Mutating a nanobody against a STAS domain-containing protein

The target was a STAS domain-containing protein from Neisseriaceae, or possibly one domain of it: MQSEIRDNIVYVAGEVSVQTVNQAALAQFTQQCRQPEIHAVDLSQITRADSACLSLLLTALRQKAQGSLKIHNLPASVRDLAQLYEIEEWITA

The starting binder was a nanobody: QLQLVESGGGLVQAGGSMRLSCAASRNLGMYLNGWHRQAPGKQRELVAKIFVFLEKLADSVKGRFTISRDNTKNTVYLQMNSLKVEDTAVYYCAAYNILREEEYWGQGTQVTVSS

The predicted pose of the binder on its target:
Amino acid sequence: MQSEIRDNIVYVAGEVSVQTVNQAALAQFTQQCRQPEIHAVDLSQITRADSACLSLLLTALRQKAQGSLKIHNLPASVRDLAQLYEIEEWITA
Amino acid sequence: QLQLVESGGGLVQAGGSMRLSCAASRNLGMYLNGWHRQAPGKQRELVAKIFVFLEKLADSVKGRFTISRDNTKNTVYLQMNSLKVEDTAVYYCAAYNILREEEYWGQGTQVTVSS
Repeated sequence: MQSEIRDNIVYVAGEVSVQTVNQAALAQFTQQCRQPEIHAVDLSQITRADSACLSLLLTALRQKAQGSLKIHNLPASVRDLAQLYEIEEWITA
Repeated sequence: QLQLVESGGGLVQAGGSMRLSCAASRNLGMYLNGWHRQAPGKQRELVAKIFVFLEKLADSVKGRFTISRDNTKNTVYLQMNSLKVEDTAVYYCAAYNILREEEYWGQGTQVTVSS
């Protein structure tokens, strides 16, 4: 898992899974999302995602005022997991 | 390893209020918390979910119930106002560790609303 800021958007790339979301990756992503100019996370470069990706997105939403962070290019597998947990409206709004 | 214990249930008159508590055996941290209920002869249904400040209430309880979490006490609350007979059920507390795909449930507390 890699995450970088480009043009005030946090881009997440590679595999985002229970195997790749470690403490260092989570801490870096959290710090990037906390910056006041960040209002979007882009997932177009993710190659594989599981429930760890959903957990990552909830962490991002926690860093911002309600409704001030947008999720771009949400993978279908992650949307399905959000539906399973009955929280899809938190990540698609 | 996470243990959840519900309390605060009992008998209440319709139109009344009640607060349920769910005490966790450890810090709830990044857990997704929820309240579910099961009326006699019915399937268990979602009542509310909370993650930090993100909240969801079932349509049937919207405007009447509130979910909250006190991290200093490792406790999740369900405030129930304007209670109706149809709110009669066993209420279950749940905690989900989405990252680890782990799910924990309490034993339930009975809420009975009399007319």

The site was largely helical. Target residues Leu54, Leu58, Leu61, Tyr85, Ile87 and Trp90 offered a hydrophobic surface, accompanied by polar Ser51 and charged Arg62, Glu86 and Glu89. The binder's CDR2 loop gathered around Trp90, CDR3 lay against Ser51 and Tyr85, and CDR1 reached Arg62 and the hydrophobic surface.

Residues are numbered sequentially along each chain, without an antibody scheme. Each variant was made from and compared with the template, the best design up to that point. Every structure and every gain, loss or tie was computed, not measured.

The first variant changed binder glutamate 55 to threonine and glutamate 103 to lysine, and it scored below the template. Glu55 in CDR2 had made a backbone hydrogen bond to target Trp90, while Glu103 in CDR3 had no lasting partner. The variant could not be placed reliably on the target, leaving the cause open.

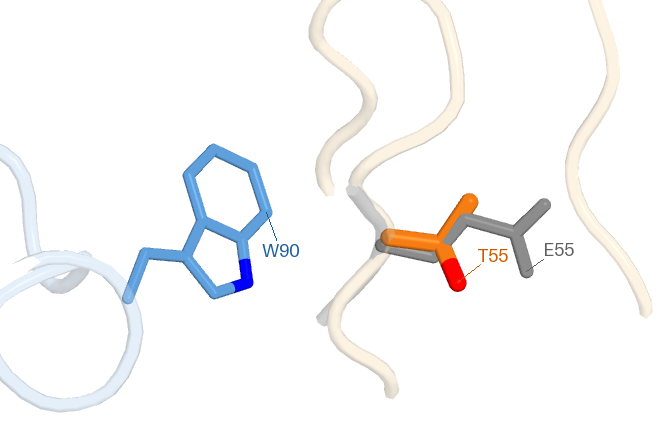
Glutamate 55 to threonine is shown beside target Trp90, with the old side chain gray, the new one orange and the target blue. In every panel, a dashed line is a polar contact in that particular model; the description keeps to bonds found in a majority of the models.

Mutating binder lysine 56 to phenylalanine was predicted to weaken binding greatly. This CDR2 lysine had formed a salt bridge with target Glu89, hydrogen-bonded to the Glu86 backbone and rested against Trp90. No dependable structure emerged, but an uncharged ring can supply neither polar interaction, which probably explains the loss.

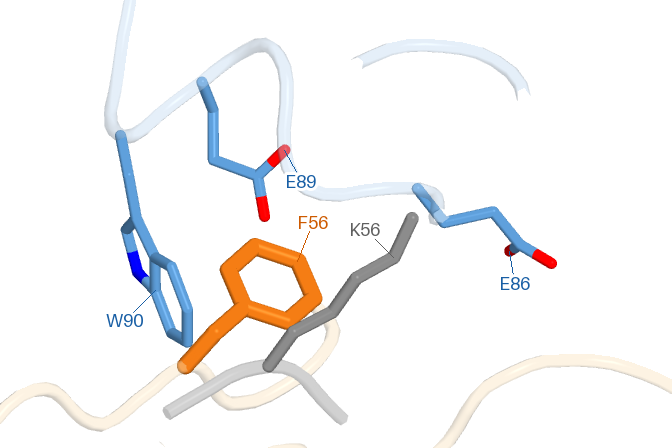
Lysine 56 to phenylalanine is shown with target Glu86, Glu89 and Trp90.

Together, binder methionine 30 to aspartate and tyrosine 96 to tryptophan were predicted to stabilize the complex, and both entered the template. In CDR1, Met30 had leaned on target Thr59 and Arg62, whereas Asp30 met the arginine's positive charge in a salt bridge. In CDR3, Trp96 kept the contact with target Tyr85 using a larger ring. Binder Lys49 also gained a salt bridge to target Glu86. Either mutation, or both, could have supplied the benefit.

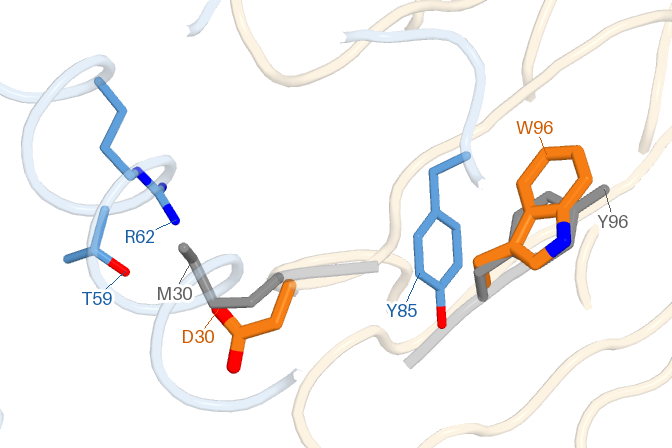
Methionine 30 to aspartate and tyrosine 96 to tryptophan are shown with target Thr59, Arg62 and Tyr85.

For binder glutamate 55 to leucine with tryptophan 96 to leucine, the predicted effect was negative. Leu55 preserved the backbone bond to target Trp90, and Leu96 still touched target Tyr85. Although new contacts appeared elsewhere, binder Leu32 lost Tyr85 and binder Lys49 lost its salt bridge. Leucine may have covered Tyr85 less well than an aromatic ring, but its effect was not isolated.

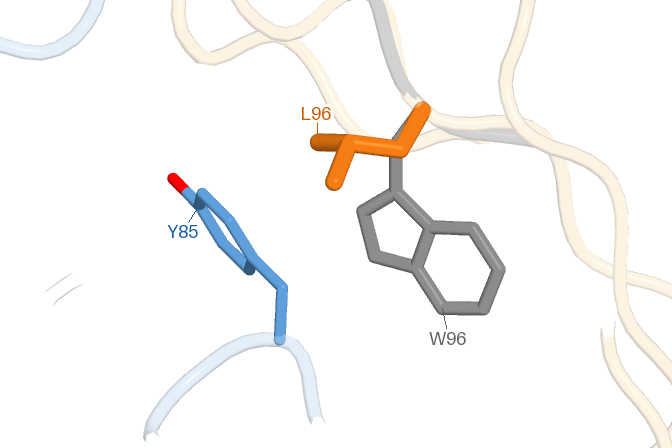
Tryptophan 96 to leucine is shown beside target Tyr85.

With binder leucine 54 changed to phenylalanine, the nanobody was predicted to bind more weakly. Both side chains at this CDR2 position contacted target Leu61 and Trp90, and binder Leu99 added a contact with target Ser55. The contacts did not explain the decline, though the rigid ring may have fitted less comfortably.

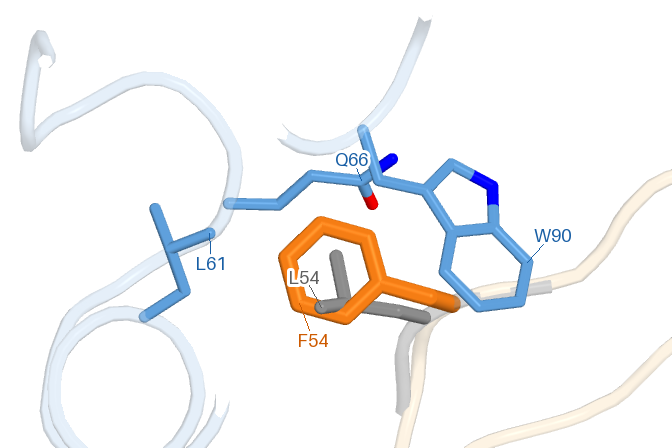
Binder leucine 54 to phenylalanine is shown with target Leu61, Gln66 and Trp90.

Combining binder lysine 49 to histidine with leucine 54 to valine was predicted to destabilize the complex severely. In CDR2, Lys49 had reached the backbone of target Tyr85 and the charge of Glu86, while binder Leu54 had covered target Leu61 and Trp90. The new binding geometry was uncertain. Both replacements are shorter, and histidine is mostly neutral, so lost reach or charge was a plausible cause.

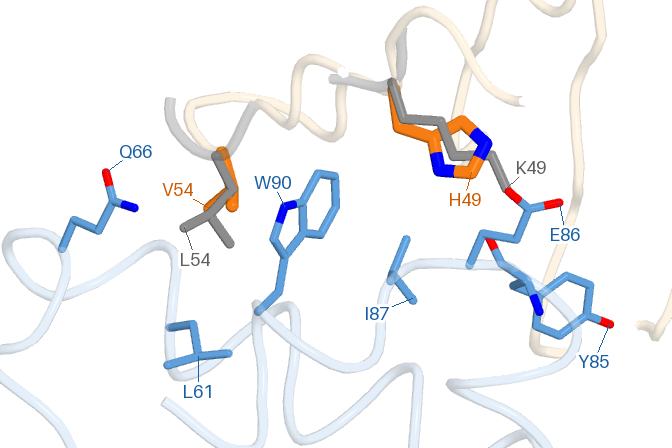
Lysine 49 to histidine and leucine 54 to valine are shown with target Leu61, Tyr85, Glu86 and Trp90.

A variant carrying binder lysine 56 to arginine and isoleucine 98 to threonine scored far below the template. Ile98 in CDR3 had nestled among target Ser51, Leu54, Ser55 and Tyr85, with a backbone hydrogen bond to Ser51. Threonine offers less hydrophobic surface, while arginine retains the charge that paired Lys56 with target Glu89 but alters its shape. Without a trustworthy structure, either remained suspect.

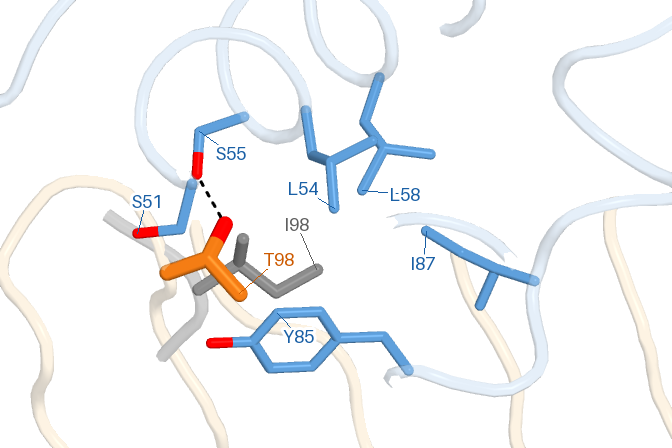
Isoleucine 98 to threonine is shown with target Ser51, Leu54, Ser55 and Tyr85.

Binder valine 52 to phenylalanine and glutamate 55 to isoleucine, both in CDR2, were jointly predicted to strengthen binding and were carried forward. Phe52 lay against target Arg62 as valine had, and Ile55 only grazed target Trp90, where Glu55 had made a backbone bond. Binder Lys49 gained contact with Trp90. An aromatic face suits arginine, and removing a negative charge near an acidic stretch may also have helped, but the contributions could not be separated.

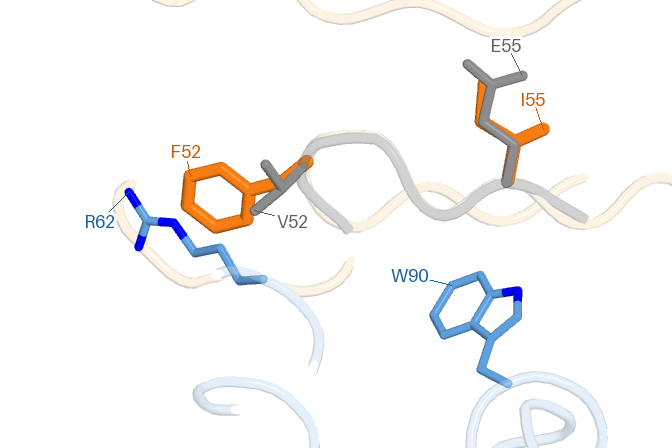
Valine 52 to phenylalanine and glutamate 55 to isoleucine are shown with target Arg62 and Trp90.

Pairing binder leucine 32 to asparagine with isoleucine 98 to phenylalanine had a negative predicted effect. Leu32 in CDR1 had pressed against target Ile87 and Trp90, whereas polar Asn32 merely brushed Leu58 and Trp90. Phe98 extended to target Leu58 and Ile87. Despite some new contacts elsewhere, binder Trp96 lost target Tyr85, and binder Lys56 and Glu101 each lost a hydrogen bond. These losses may have outweighed the added packing.

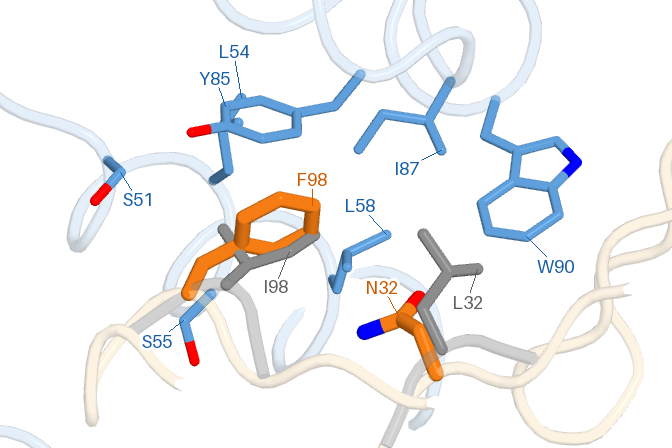
Leucine 32 to asparagine and isoleucine 98 to phenylalanine are shown with target Leu58, Tyr85, Ile87 and Trp90.

On its own, binder glutamate 103 to lysine was predicted to weaken binding sharply. Neither residue held a persistent contact with the target, so the interface offered no explanation. Reversing the charge might have altered the CDR3 conformation or longer-range electrostatics, and might also have contributed to the first variant's decline.

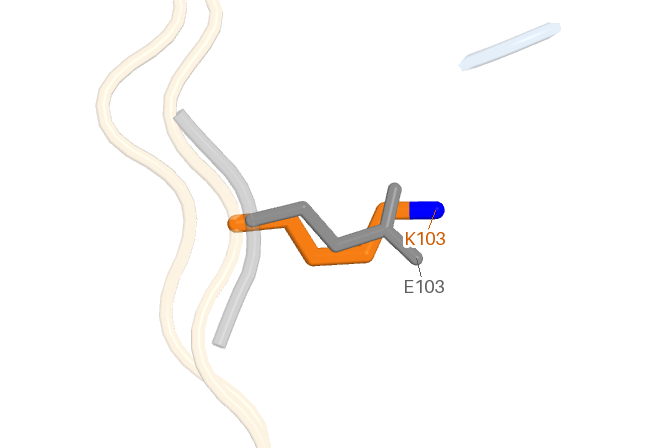
Glutamate 103 to lysine is shown with no target residue near enough to draw.

Changing binder isoleucine 98 to arginine and leucine 99 to isoleucine was predicted to destabilize the complex greatly. Ile98 had occupied a partly hydrophobic patch at target Leu54 and Tyr85, and its neighbor Leu99 had touched target Ala52. The variant found no convincing placement. Burying a charge in that patch would probably be costly, although altered branching at position 99 may also have mattered.

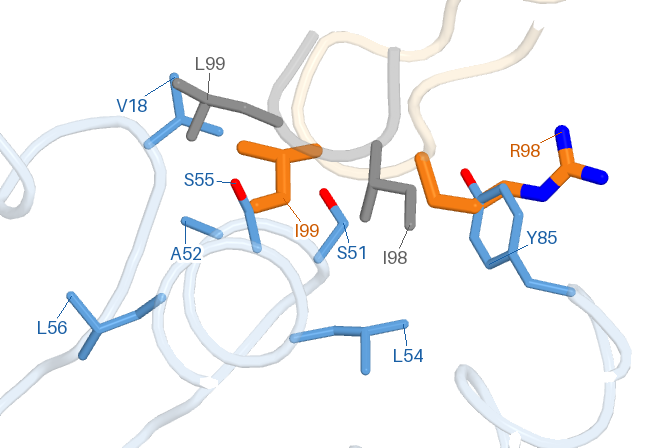
Isoleucine 98 to arginine and leucine 99 to isoleucine are overlaid on the template's pose, near target Ser51, Ala52, Leu54 and Tyr85.

The mutation of binder isoleucine 50 to methionine scored about level with the template and was not kept. Both CDR2 side chains only skimmed target Trp90, while binder Lys49 traded its Trp90 contact for target Ile87. A hydrophobic exchange at so marginal a contact apparently mattered little.

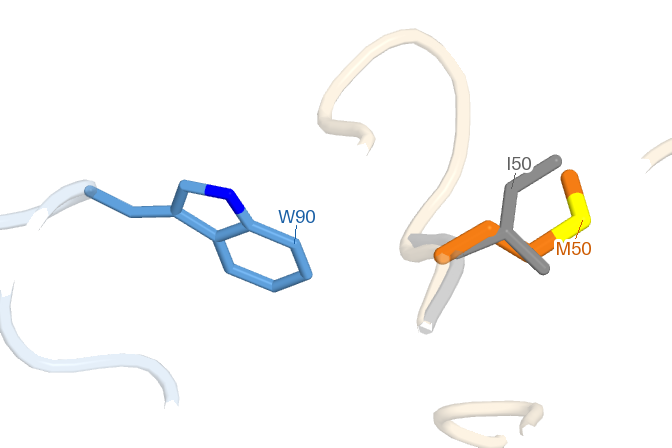
Isoleucine 50 to methionine is shown beside target Trp90.

With binder isoleucine 98 to phenylalanine alone, the nanobody was predicted to bind more tightly and became the template. The ring retained target Ser51, Leu54 and Tyr85 and added Leu58, probably filling the patch more completely. The backbone hydrogen bond moved from target Ser51 to Ser55. Binder Leu99 gained its own backbone bond to Ser55 and a contact with target Val21, while binder Glu101 let go of Ser51. The same mutation had accompanied leucine 32 to asparagine on the same template, so Asn32 was the likely liability in that pair.

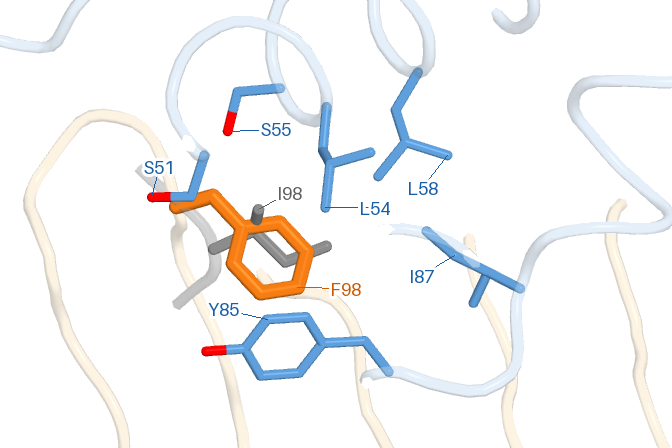
Isoleucine 98 to phenylalanine is shown with target Ser51, Leu54, Ser55, Leu58 and Tyr85.

Binder lysine 49 to threonine plus phenylalanine 53 to tyrosine scored below the template. Thr49 still touched target Trp90 but gave up Ile87 and the hydrogen bond to the Tyr85 backbone. Phe53 in CDR2 had rested on target Arg62 and Gln66. Tyr53 exchanged Arg62 for Leu61 and hydrogen-bonded to the backbones of target Leu61 and Lys64. Those bonds may have failed to repay the loss of lysine, though neither mutation was tested alone.

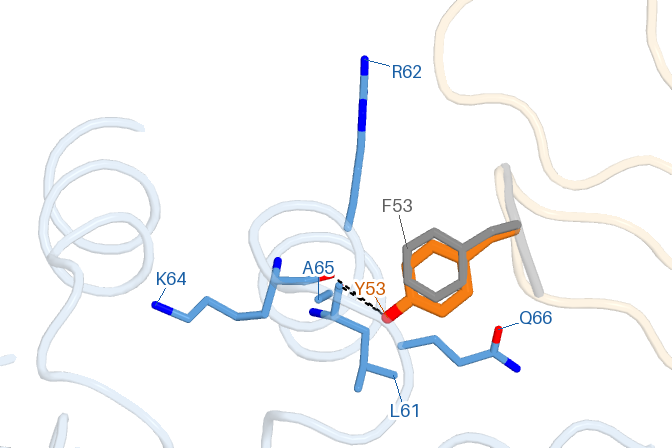
Phenylalanine 53 to tyrosine is shown with target Leu61, Arg62, Lys64 and Gln66.

Mutating binder leucine 54 to tyrosine and isoleucine 55 to asparagine was predicted to weaken binding. Tyr54 kept target Leu61 and Trp90 and added Gln66. Asn55 made the same backbone bond to Trp90 that Ile55 made in this template. No lost contact accounted for the result, but it echoed the earlier phenylalanine variant, suggesting that position 54 disfavored aromatic rings.

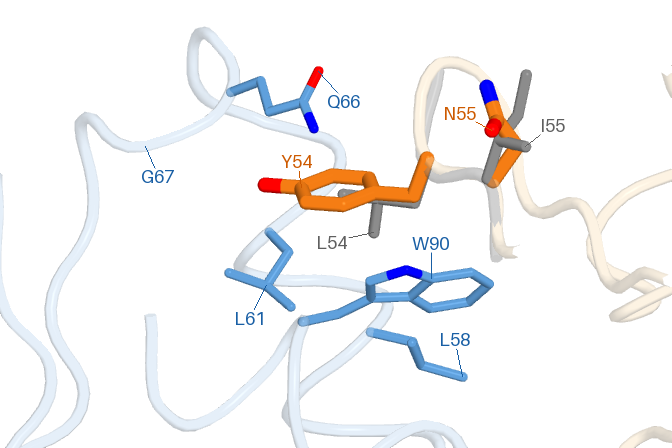
Leucine 54 to tyrosine and isoleucine 55 to asparagine are shown with target Leu61, Gln66 and Trp90.

For binder phenylalanine 98 to methionine, the predicted effect was negative. Met98 touched the same patch and also target Ile87, but its backbone bond reverted to target Ser51, and binder Leu99 lost its bond to Ser55. Binder Glu101 also came close to the like charge of target Asp50. The flexible chain may have positioned CDR3 less well than the ring, despite touching more residues.

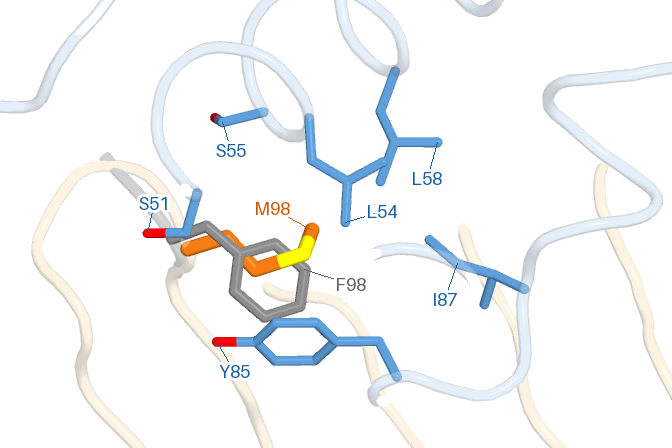
Phenylalanine 98 to methionine is shown with target Ser51, Leu54, Ser55, Leu58, Tyr85 and Ile87.

The best design overall carried Asp30, Phe52, Ile55, Trp96 and Phe98, had a confidently modelled interface and scored far above the starting nanobody: QLQLVESGGGLVQAGGSMRLSCAASRNLGDYLNGWHRQAPGKQRELVAKIFFFLIKLADSVKGRFTISRDNTKNTVYLQMNSLKVEDTAVYYCAAWNFLREEEYWGQGTQVTVSS

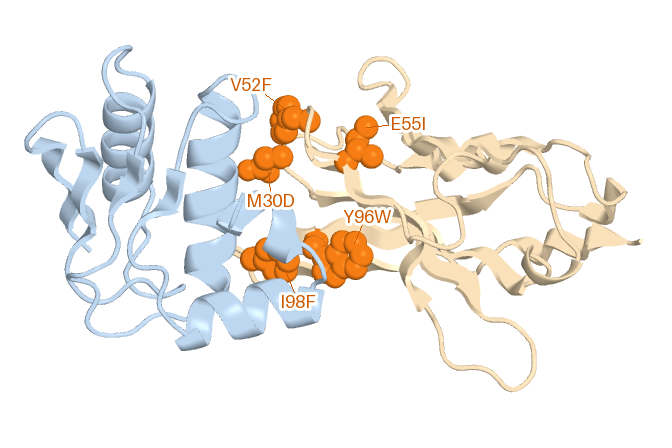
The final complex is shown with the target pale blue, the binder pale orange and the mutated side chains as orange spheres.

Taken together, the predictions favored hydrophobic coverage of target Leu58, Tyr85 and Trp90. The clearest preferences were phenylalanine at binder position 98, over isoleucine or methionine, and leucine over phenylalanine at 54. Binder Leu32 and the unmutated Phe51 also covered Trp90. Binder Trp96 against target Tyr85 and Phe52 against target Arg62 were favored only within pairs, as were Ile55 and Asp30, whose salt bridge was absent from the final model.

The predictions also favored keeping binder Lys56 for target Glu89 and, less certainly, Lys49 for the Tyr85 backbone. They argued against lysine at binder position 103, despite its lack of steady contacts, and against aromatic rings at 54 and 56. On the evidence of paired mutations, they also disfavored a polar side chain at 32 and a polar or charged one at 98.